# Shaping a minibinder against an Actinoplanes homeodomain-like protein

The starting design is a helical minibinder of 94 residues that rests its second and fourth helices against the target, a homeodomain-like domain-containing protein from Actinoplanes.

Target sequence: MTTTRQRGSVPLMQRIRSARLPSPEERLAIRKRARVSREDIARELRAQGIAVTEGAVKWWEKPKAEGGVDPRPDKAILYRRLLEQLQAETAKTRTAQPSA

Starting binder: SPIEELKKKEKLDYDTRAAFVNNYREAESKEDKEELIKLLEALFKKSKKEFEETIKKLEKEGKEDSEEYKDARRELGEARASVKNLEEEWEESQ

This is the structural model for those sequences.
Amino acid sequence: MTTTRQRGSVPLMQRIRSARLPSPEERLAIRKRARVSREDIARELRAQGIAVTEGAVKWWEKPKAEGGVDPRPDKAILYRRLLEQLQAETAKTRTAQPSA
Amino acid sequence: SPIEELKKKEKLDYDTRAAFVNNYREAESKEDKEELIKLLEALFKKSKKEFEETIKKLEKEGKEDSEEYKDARRELGEARASVKNLEEEWEESQ
């Protein structure tokens, strides 16, 4: 729920950032930390009903400077959700402070 | 149609490159993929010329440190990279 400290536009800026995919570099890092392949990502997204190949994921992880492009918005929503799930799963397994 | 909308594009900016790549990957027929590659190549040739004209103009004006100059060089480099990557994917699929 909104614990808004209202320091300027922080809640609004957070919503804007949360509506976007992480950078291509961060997408790659999230996947690698979770130890899943590009094909694993593609297979999961296909199971959710969108046409995605391993090659598409490779494109999505490529920096803009290297010619990469983002998925369409509908695919981006599902891809972002999956990346968030991977981040959450990785956070559980790392438990840097398990007793804290 | 997606292909007809792309024929109307005048510049190979990021959104247009993204549209080409996404439409290419979603196309079901080899004929549509090939048409997309040809359109992309034609648009890039036109856009490259326009980027190069902008770059040369700014160099003549001594504005190599300007954001306009840096943006034009970056946009050209990004477009070239997208086109090369998609061309390679098309060539490998044949």

Helix 2 runs past the target's Trp59, Val69, Arg72 and Lys75. Helix 4 meets Trp59 and the target loop from Lys62 to Gly67. Every structure and outcome here is a computed prediction, not a measurement. Each variant is compared with its parent, the best design so far.

## 1. Glu26Lys and Glu78Gly

Problem: Binder Glu26 forms salt bridges with target Arg72 and Lys75, and binder Glu78 lies against target Lys64. What follows from Glu26Lys with Glu78Gly?

Solution: Predicted affinity is far lower, and no reliable pose emerges. Lysine may repel the basic patch and glycine may loosen helix 4, but their effects cannot be separated.

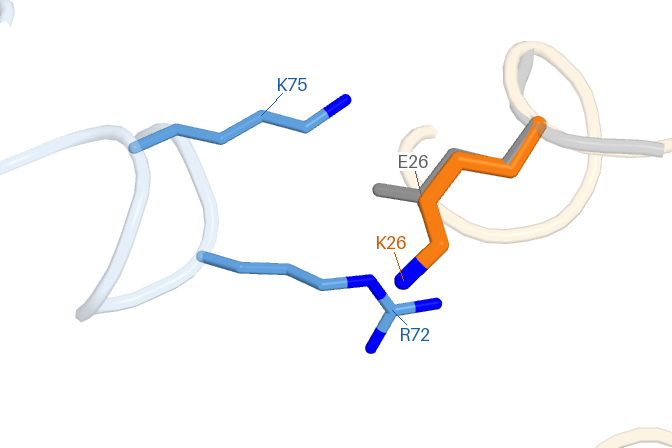
Glu26Lys on the parent's pose near target Arg72 and Lys75, with the old side chain gray, the new one orange and target residues blue. Dashes in these pictures mark polar contacts in a single prediction; the discussion ignores those that don't recur across predictions.

## 2. Glu88Lys

Problem: Binder Glu88, in helix 4, makes no lasting contact with the target. Does Glu88Lys matter?

Solution: The variant scores above the parent and replaces it. Lys88 also stays clear of the target, so contacts do not explain the gain.

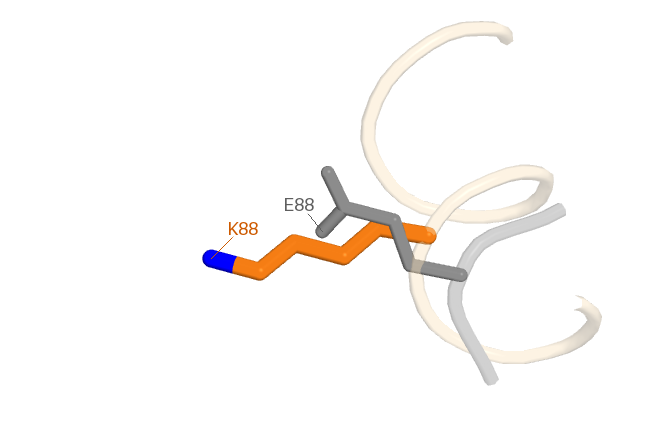
Glu88Lys, with no target residue close enough to draw.

## 3. Asn22Asp

Problem: Binder Asn22 rests against target Arg72. How does Asn22Asp, which adds a negative charge, fare?

Solution: The modelled interaction gets much weaker. Asp22 still touches Arg72 and binder Tyr14 gains contact with target Asp70, but binder Asn23 and Glu26 lose their polar bonds to Arg72. The arginine may be drawn from its partners without adequate compensation.

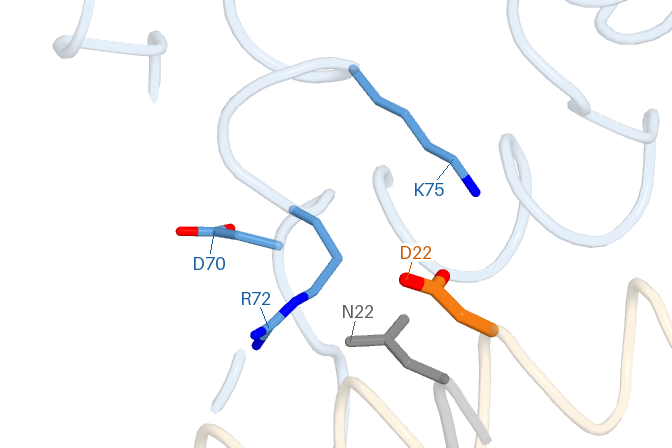
Asn22Asp with target Asp70, Arg72 and Lys75.

## 4. Ala18Ser

Problem: Binder Ala18 sits against target Val69. What does the hydroxyl of Ala18Ser do?

Solution: Predicted affinity is higher, and Ser18 is carried forward. It keeps the Val69 contact and hydrogen-bonds to the backbone of target Asp70, which binder Tyr14 now also packs against. The added bond probably outweighs binder Arg25 leaving target Ala56.

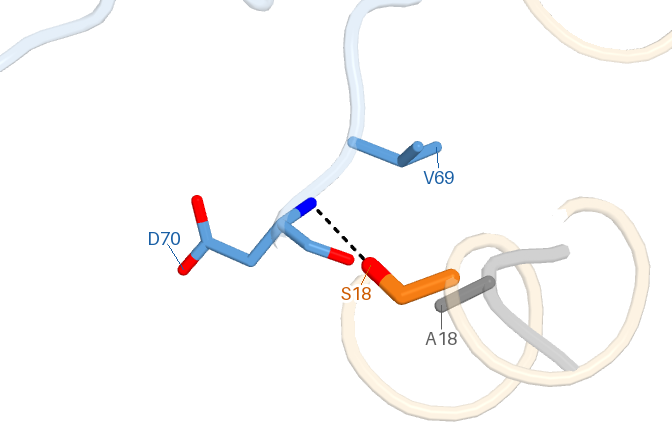
Ala18Ser with target Val69 and Asp70.

## 5. Ser18Arg and Asn23Met

Problem: Binder Ser18 engages target Val69 and Asp70, while binder Asn23 hydrogen-bonds to target Arg72. What about Ser18Arg with Asn23Met?

Solution: The variant scores far below the parent, and its placement is uncertain. Arginine may be too bulky here, and methionine is a poor hydrogen-bond partner. Either could be responsible.

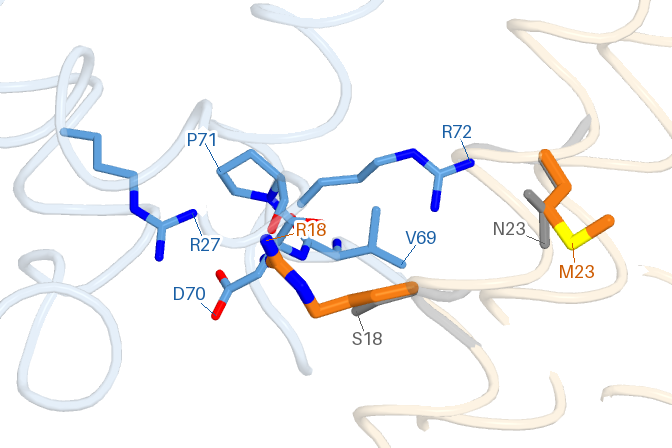
Ser18Arg and Asn23Met on the parent's pose, with target Arg27, Val69, Asp70, Pro71 and Arg72.

## 6. Arg25His

Problem: Binder Arg25 hydrogen-bonds to target Thr53 and lies over Gly55 and Trp59. How does Arg25His compare?

Solution: It is expected to be a stronger binder and becomes the parent. His25 gives up the Thr53 bond but covers Gly55, Ala56 and Trp59. Binder Asn22 trades its Arg72 contact for a hydrogen bond to target Trp60. A compact ring plausibly fits this helical surface better.

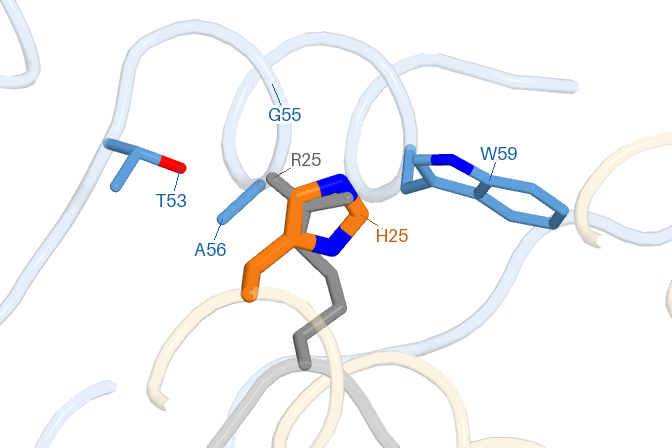
Arg25His with target Thr53, Gly55, Ala56 and Trp59.

## 7. Lys45Pro

Problem: Binder Lys45, in helix 3, has no regular target partner. What does Lys45Pro do?

Solution: Predicted affinity is much lower. Pro45 has no partner either, yet the pose shifts. Proline interrupts helical hydrogen bonding and probably distorts the scaffold.

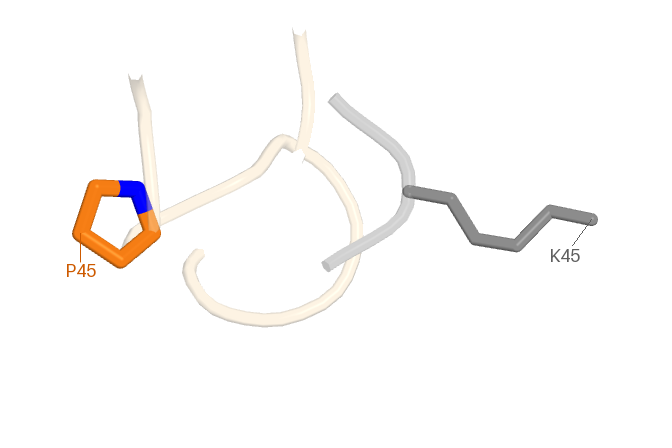
Lys45Pro, with the parent laid onto the new pose and no target residue close enough to draw.

## 8. Asn23Tyr

Problem: Binder Asn23 hydrogen-bonds to target Arg72. What happens with Asn23Tyr?

Solution: The modelled interaction gets weaker. Tyr23 only grazes Arg72, and binder Asn22's renewed contact with the arginine apparently cannot replace the lost bond.

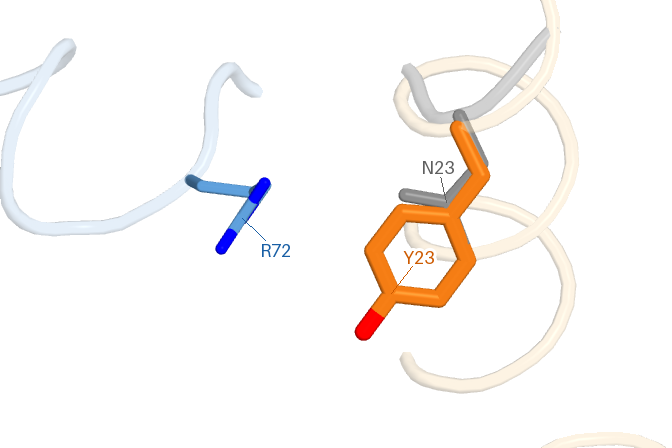
Asn23Tyr with target Arg72.

## 9. Asn22Asp

Problem: Binder Asn22 now hydrogen-bonds to target Trp60 and the Asp70 backbone. How does Asn22Asp fare in this setting?

Solution: It scores below the parent. Asp22 touches Arg72 and pairs with target Lys75, but both asparagine bonds vanish, as do the polar links from binder Asn23 and Glu26 to Arg72. The exchange seems a net loss.

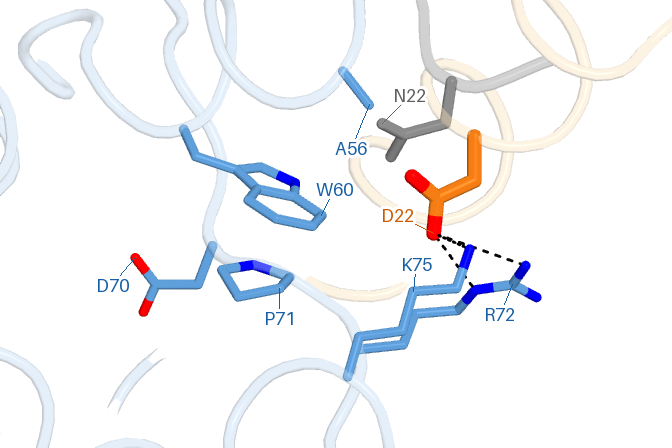
Asn22Asp with target Ala56, Trp60, Asp70, Pro71, Arg72 and Lys75.

## 10. Asn22Gln

Problem: Asn22Gln lengthens the binder amide that bonds to target Trp60 and Asp70. What is the result?

Solution: Predicted affinity is lower. Gln22 leaves those partners, lies against target Arg72 and hydrogen-bonds to Lys75. Arg72 again loses its bonds to binder Asn23 and Glu26, suggesting that this disturbance does not require a charge.

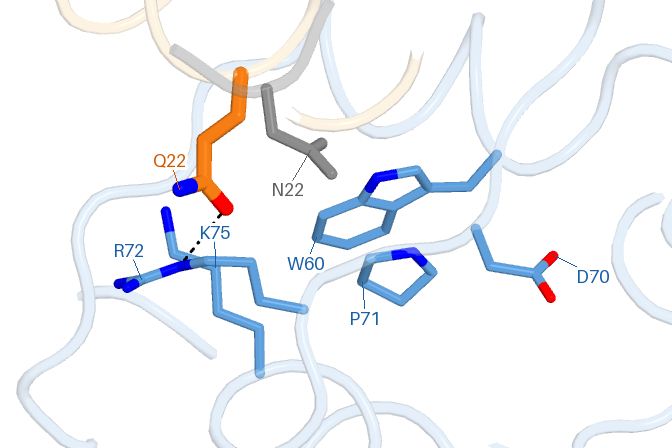
Asn22Gln with target Trp60, Asp70, Pro71, Arg72 and Lys75.

## 11. Asp71Asn

Problem: Binder Asp71, in helix 4, has no persistent target contact. Does Asp71Asn register?

Solution: The variant scores about level with the parent, which stays. Asn71 is likewise off the interface, where this charge seems unimportant.

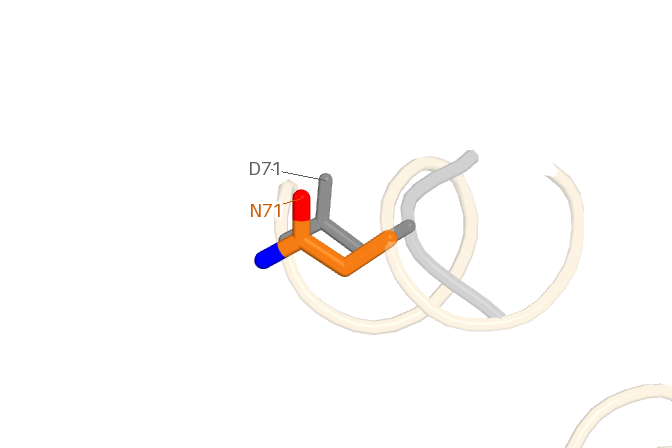
Asp71Asn, with no target residue close enough to draw.

## 12. Asn22Asp and Glu64Leu

Problem: Binder Asn22 bonds to target Trp60 and Asp70, while binder Glu64 sits in a loop off the interface. What do Asn22Asp and Glu64Leu do together?

Solution: The modelled interaction gets far weaker. Asp22 forms salt bridges with target Arg72 and Lys75, while binder Asn23 and Glu26 lose their Arg72 bonds. The drop exceeds that of Asn22Asp alone on this parent, implicating Leu64, although it makes no target contact that would explain why.

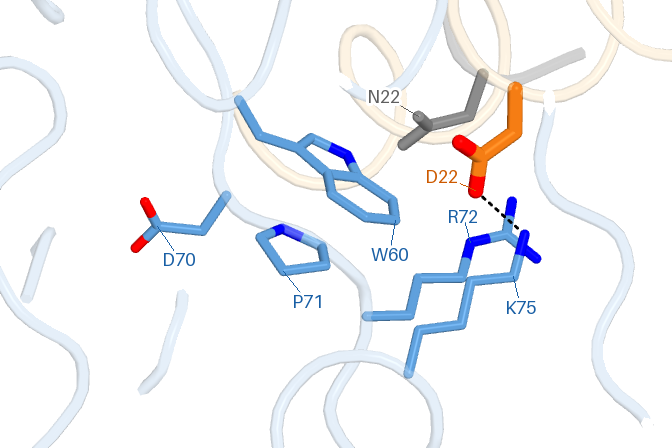
Asn22Asp with target Trp60, Asp70, Pro71, Arg72 and Lys75.

## 13. Tyr14Asp

Problem: Binder Tyr14 lies against target Lys64, Val69 and Asp70, hydrogen-bonding to the last. What does Tyr14Asp bring?

Solution: Predicted affinity is essentially unchanged, and the parent stays. Asp14 loses touch with the target, but binder Arg17 gains a hydrogen bond to the target's Gly67 backbone, which may compensate.

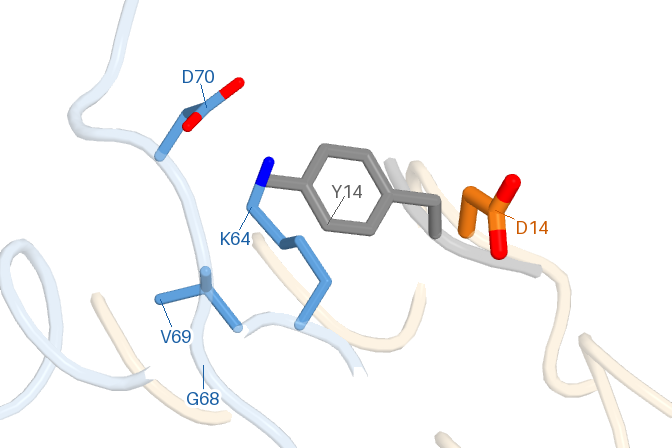
Tyr14Asp with target Lys64, Gly68, Val69 and Asp70.

## 14. Ala81Val and Glu89Asp

Problem: Binder Ala81 touches target Glu66, and binder Glu89 hydrogen-bonds to target Trp59. How do Ala81Val and Glu89Asp fare?

Solution: The variant is expected to be a much weaker binder and finds no dependable pose. Valine may crowd the loop, or aspartate may fall short of Trp59; neither is tested alone.

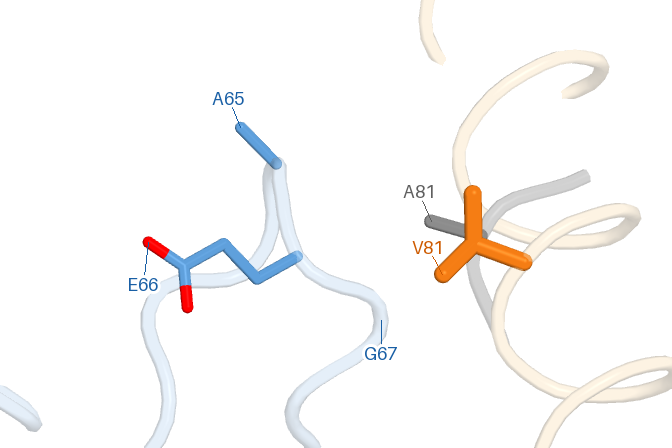
Ala81Val with target Ala65, Glu66 and Gly67.

## 15. Glu87Thr

Problem: Binder Glu87, in helix 4, does not stably engage the target. What does Glu87Thr change?

Solution: The modelled interaction stays about the same, so the parent remains. Thr87 is also out of contact, which probably explains the tolerance.

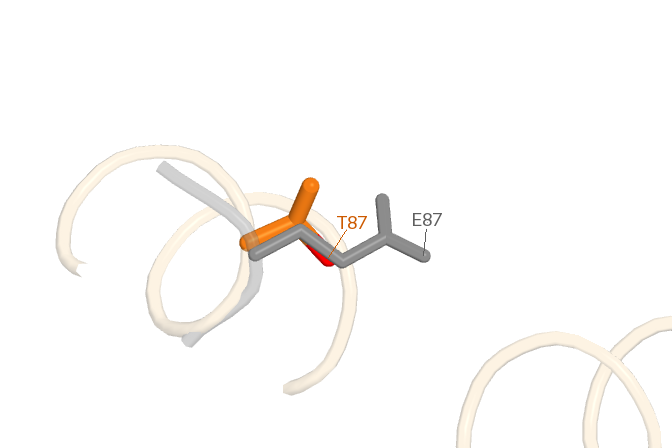
Glu87Thr, with no target residue close enough to draw.

## 16. Tyr14Glu and Asn22Asp

Problem: Binder Tyr14 contacts target Lys64, Val69 and Asp70, and binder Asn22 bonds to target Trp60 and Asp70. What comes of Tyr14Glu with Asn22Asp?

Solution: Predicted affinity is higher, and both mutations are carried forward. Glu14 forms a salt bridge with Lys64 and keeps the Val69 contact and Asp70 backbone bond, despite Asp70's like charge. Asp22 pairs with target Lys75. Target Arg72 loses binder Asn23 but gains a salt bridge from Asp15 and contact with Ala19.

These new partners may supply the compensation that Asp22 previously lacked. Glu14 is never tested alone, so the gain belongs to the pair.

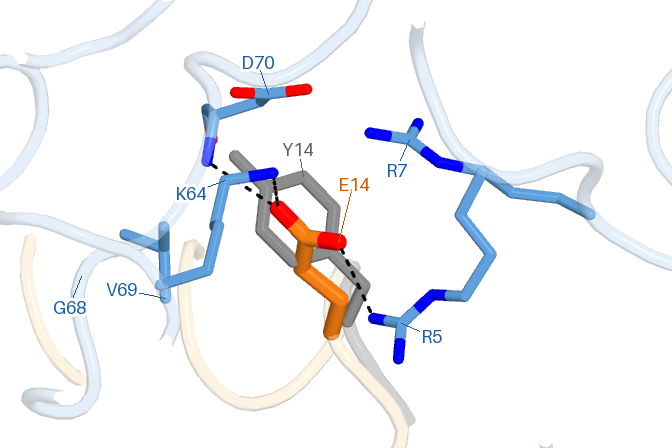
Tyr14Glu, with the parent laid onto the new pose, and target Arg5, Arg7, Lys64, Gly68, Val69 and Asp70.

## 17. Val21Leu

Problem: Binder Val21 rests on target Trp59. What does the larger side chain of Val21Leu do?

Solution: The variant scores far below the parent. Leu21 touches both Trp59 and target Val69, but binder Glu89 no longer packs against Trp59. The extra bulk may disturb the fit around the ring.

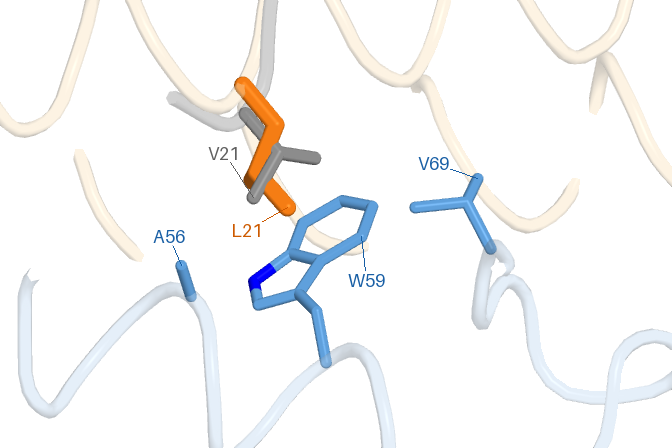
Val21Leu with target Ala56, Trp59 and Val69.

## 18. Leu86Ala

Problem: Binder Leu86 also lies against target Trp59. How does Leu86Ala compare?

Solution: The modelled interaction gets weaker. Ala86 still touches Trp59, but binder Asn85 loses its bond to the target's Glu66 backbone, and binder Glu89 its salt bridge with target Lys58. New contacts appear elsewhere, yet the smaller side chain probably seats helix 4 less well.

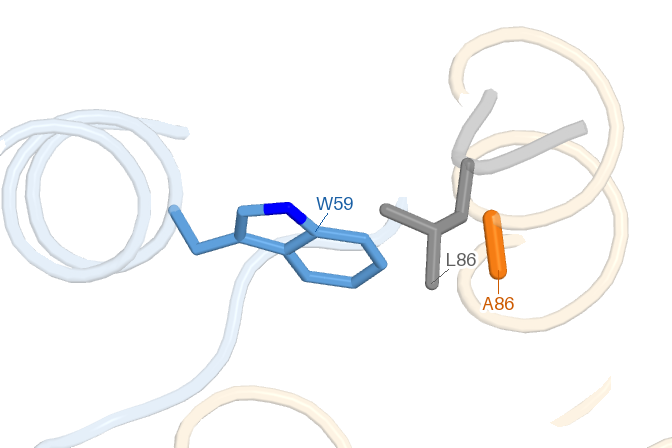
Leu86Ala with target Trp59.

## The resulting design

The best design is variant 16, carrying Tyr14Glu, Ala18Ser, Asn22Asp, Arg25His and Glu88Lys. Its predicted affinity is far higher than the starting design's, and its interface is modelled with confidence.

Final binder: SPIEELKKKEKLDEDTRSAFVDNYHEAESKEDKEELIKLLEALFKKSKKEFEETIKKLEKEGKEDSEEYKDARRELGEARASVKNLEKEWEESQ

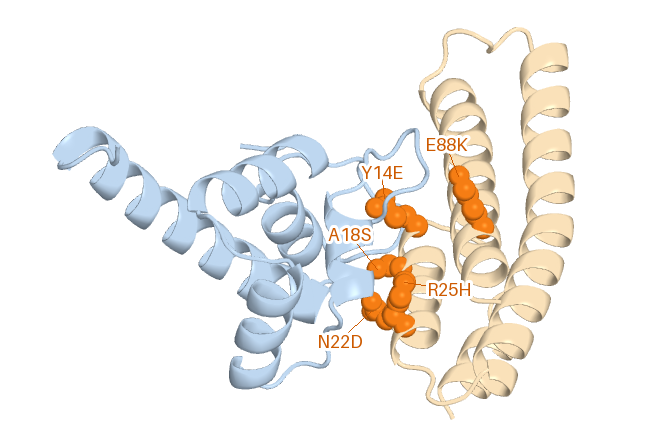
The final complex, with the target pale blue, the binder pale orange and mutated side chains as orange spheres.

## What this target wants

The predictions favor a close fit around target Trp59, supplied by binder Val21, Asn85, Leu86 and Glu89, with a compact histidine at 25 over target Thr53 and Gly55. Along the target's loop, they favor a small hydroxyl at binder position 18 for the Asp70 backbone, while Ala81, Ser82 and Asn85 meet target Glu66 and Gly67.

The target's basic residues are best matched by acids in these models: binder Glu14 for Lys64, Asp15 for Arg72, Asp22 and Glu26 for Lys75, and Glu89 for Lys58. Asp22 is favored only alongside Glu14, and Lys88 helps for reasons the contacts do not reveal.

The predictions argue against enlarging Val21, shrinking Leu86, placing proline in helix 3, or taking polar partners from target Arg72 without adequate replacements.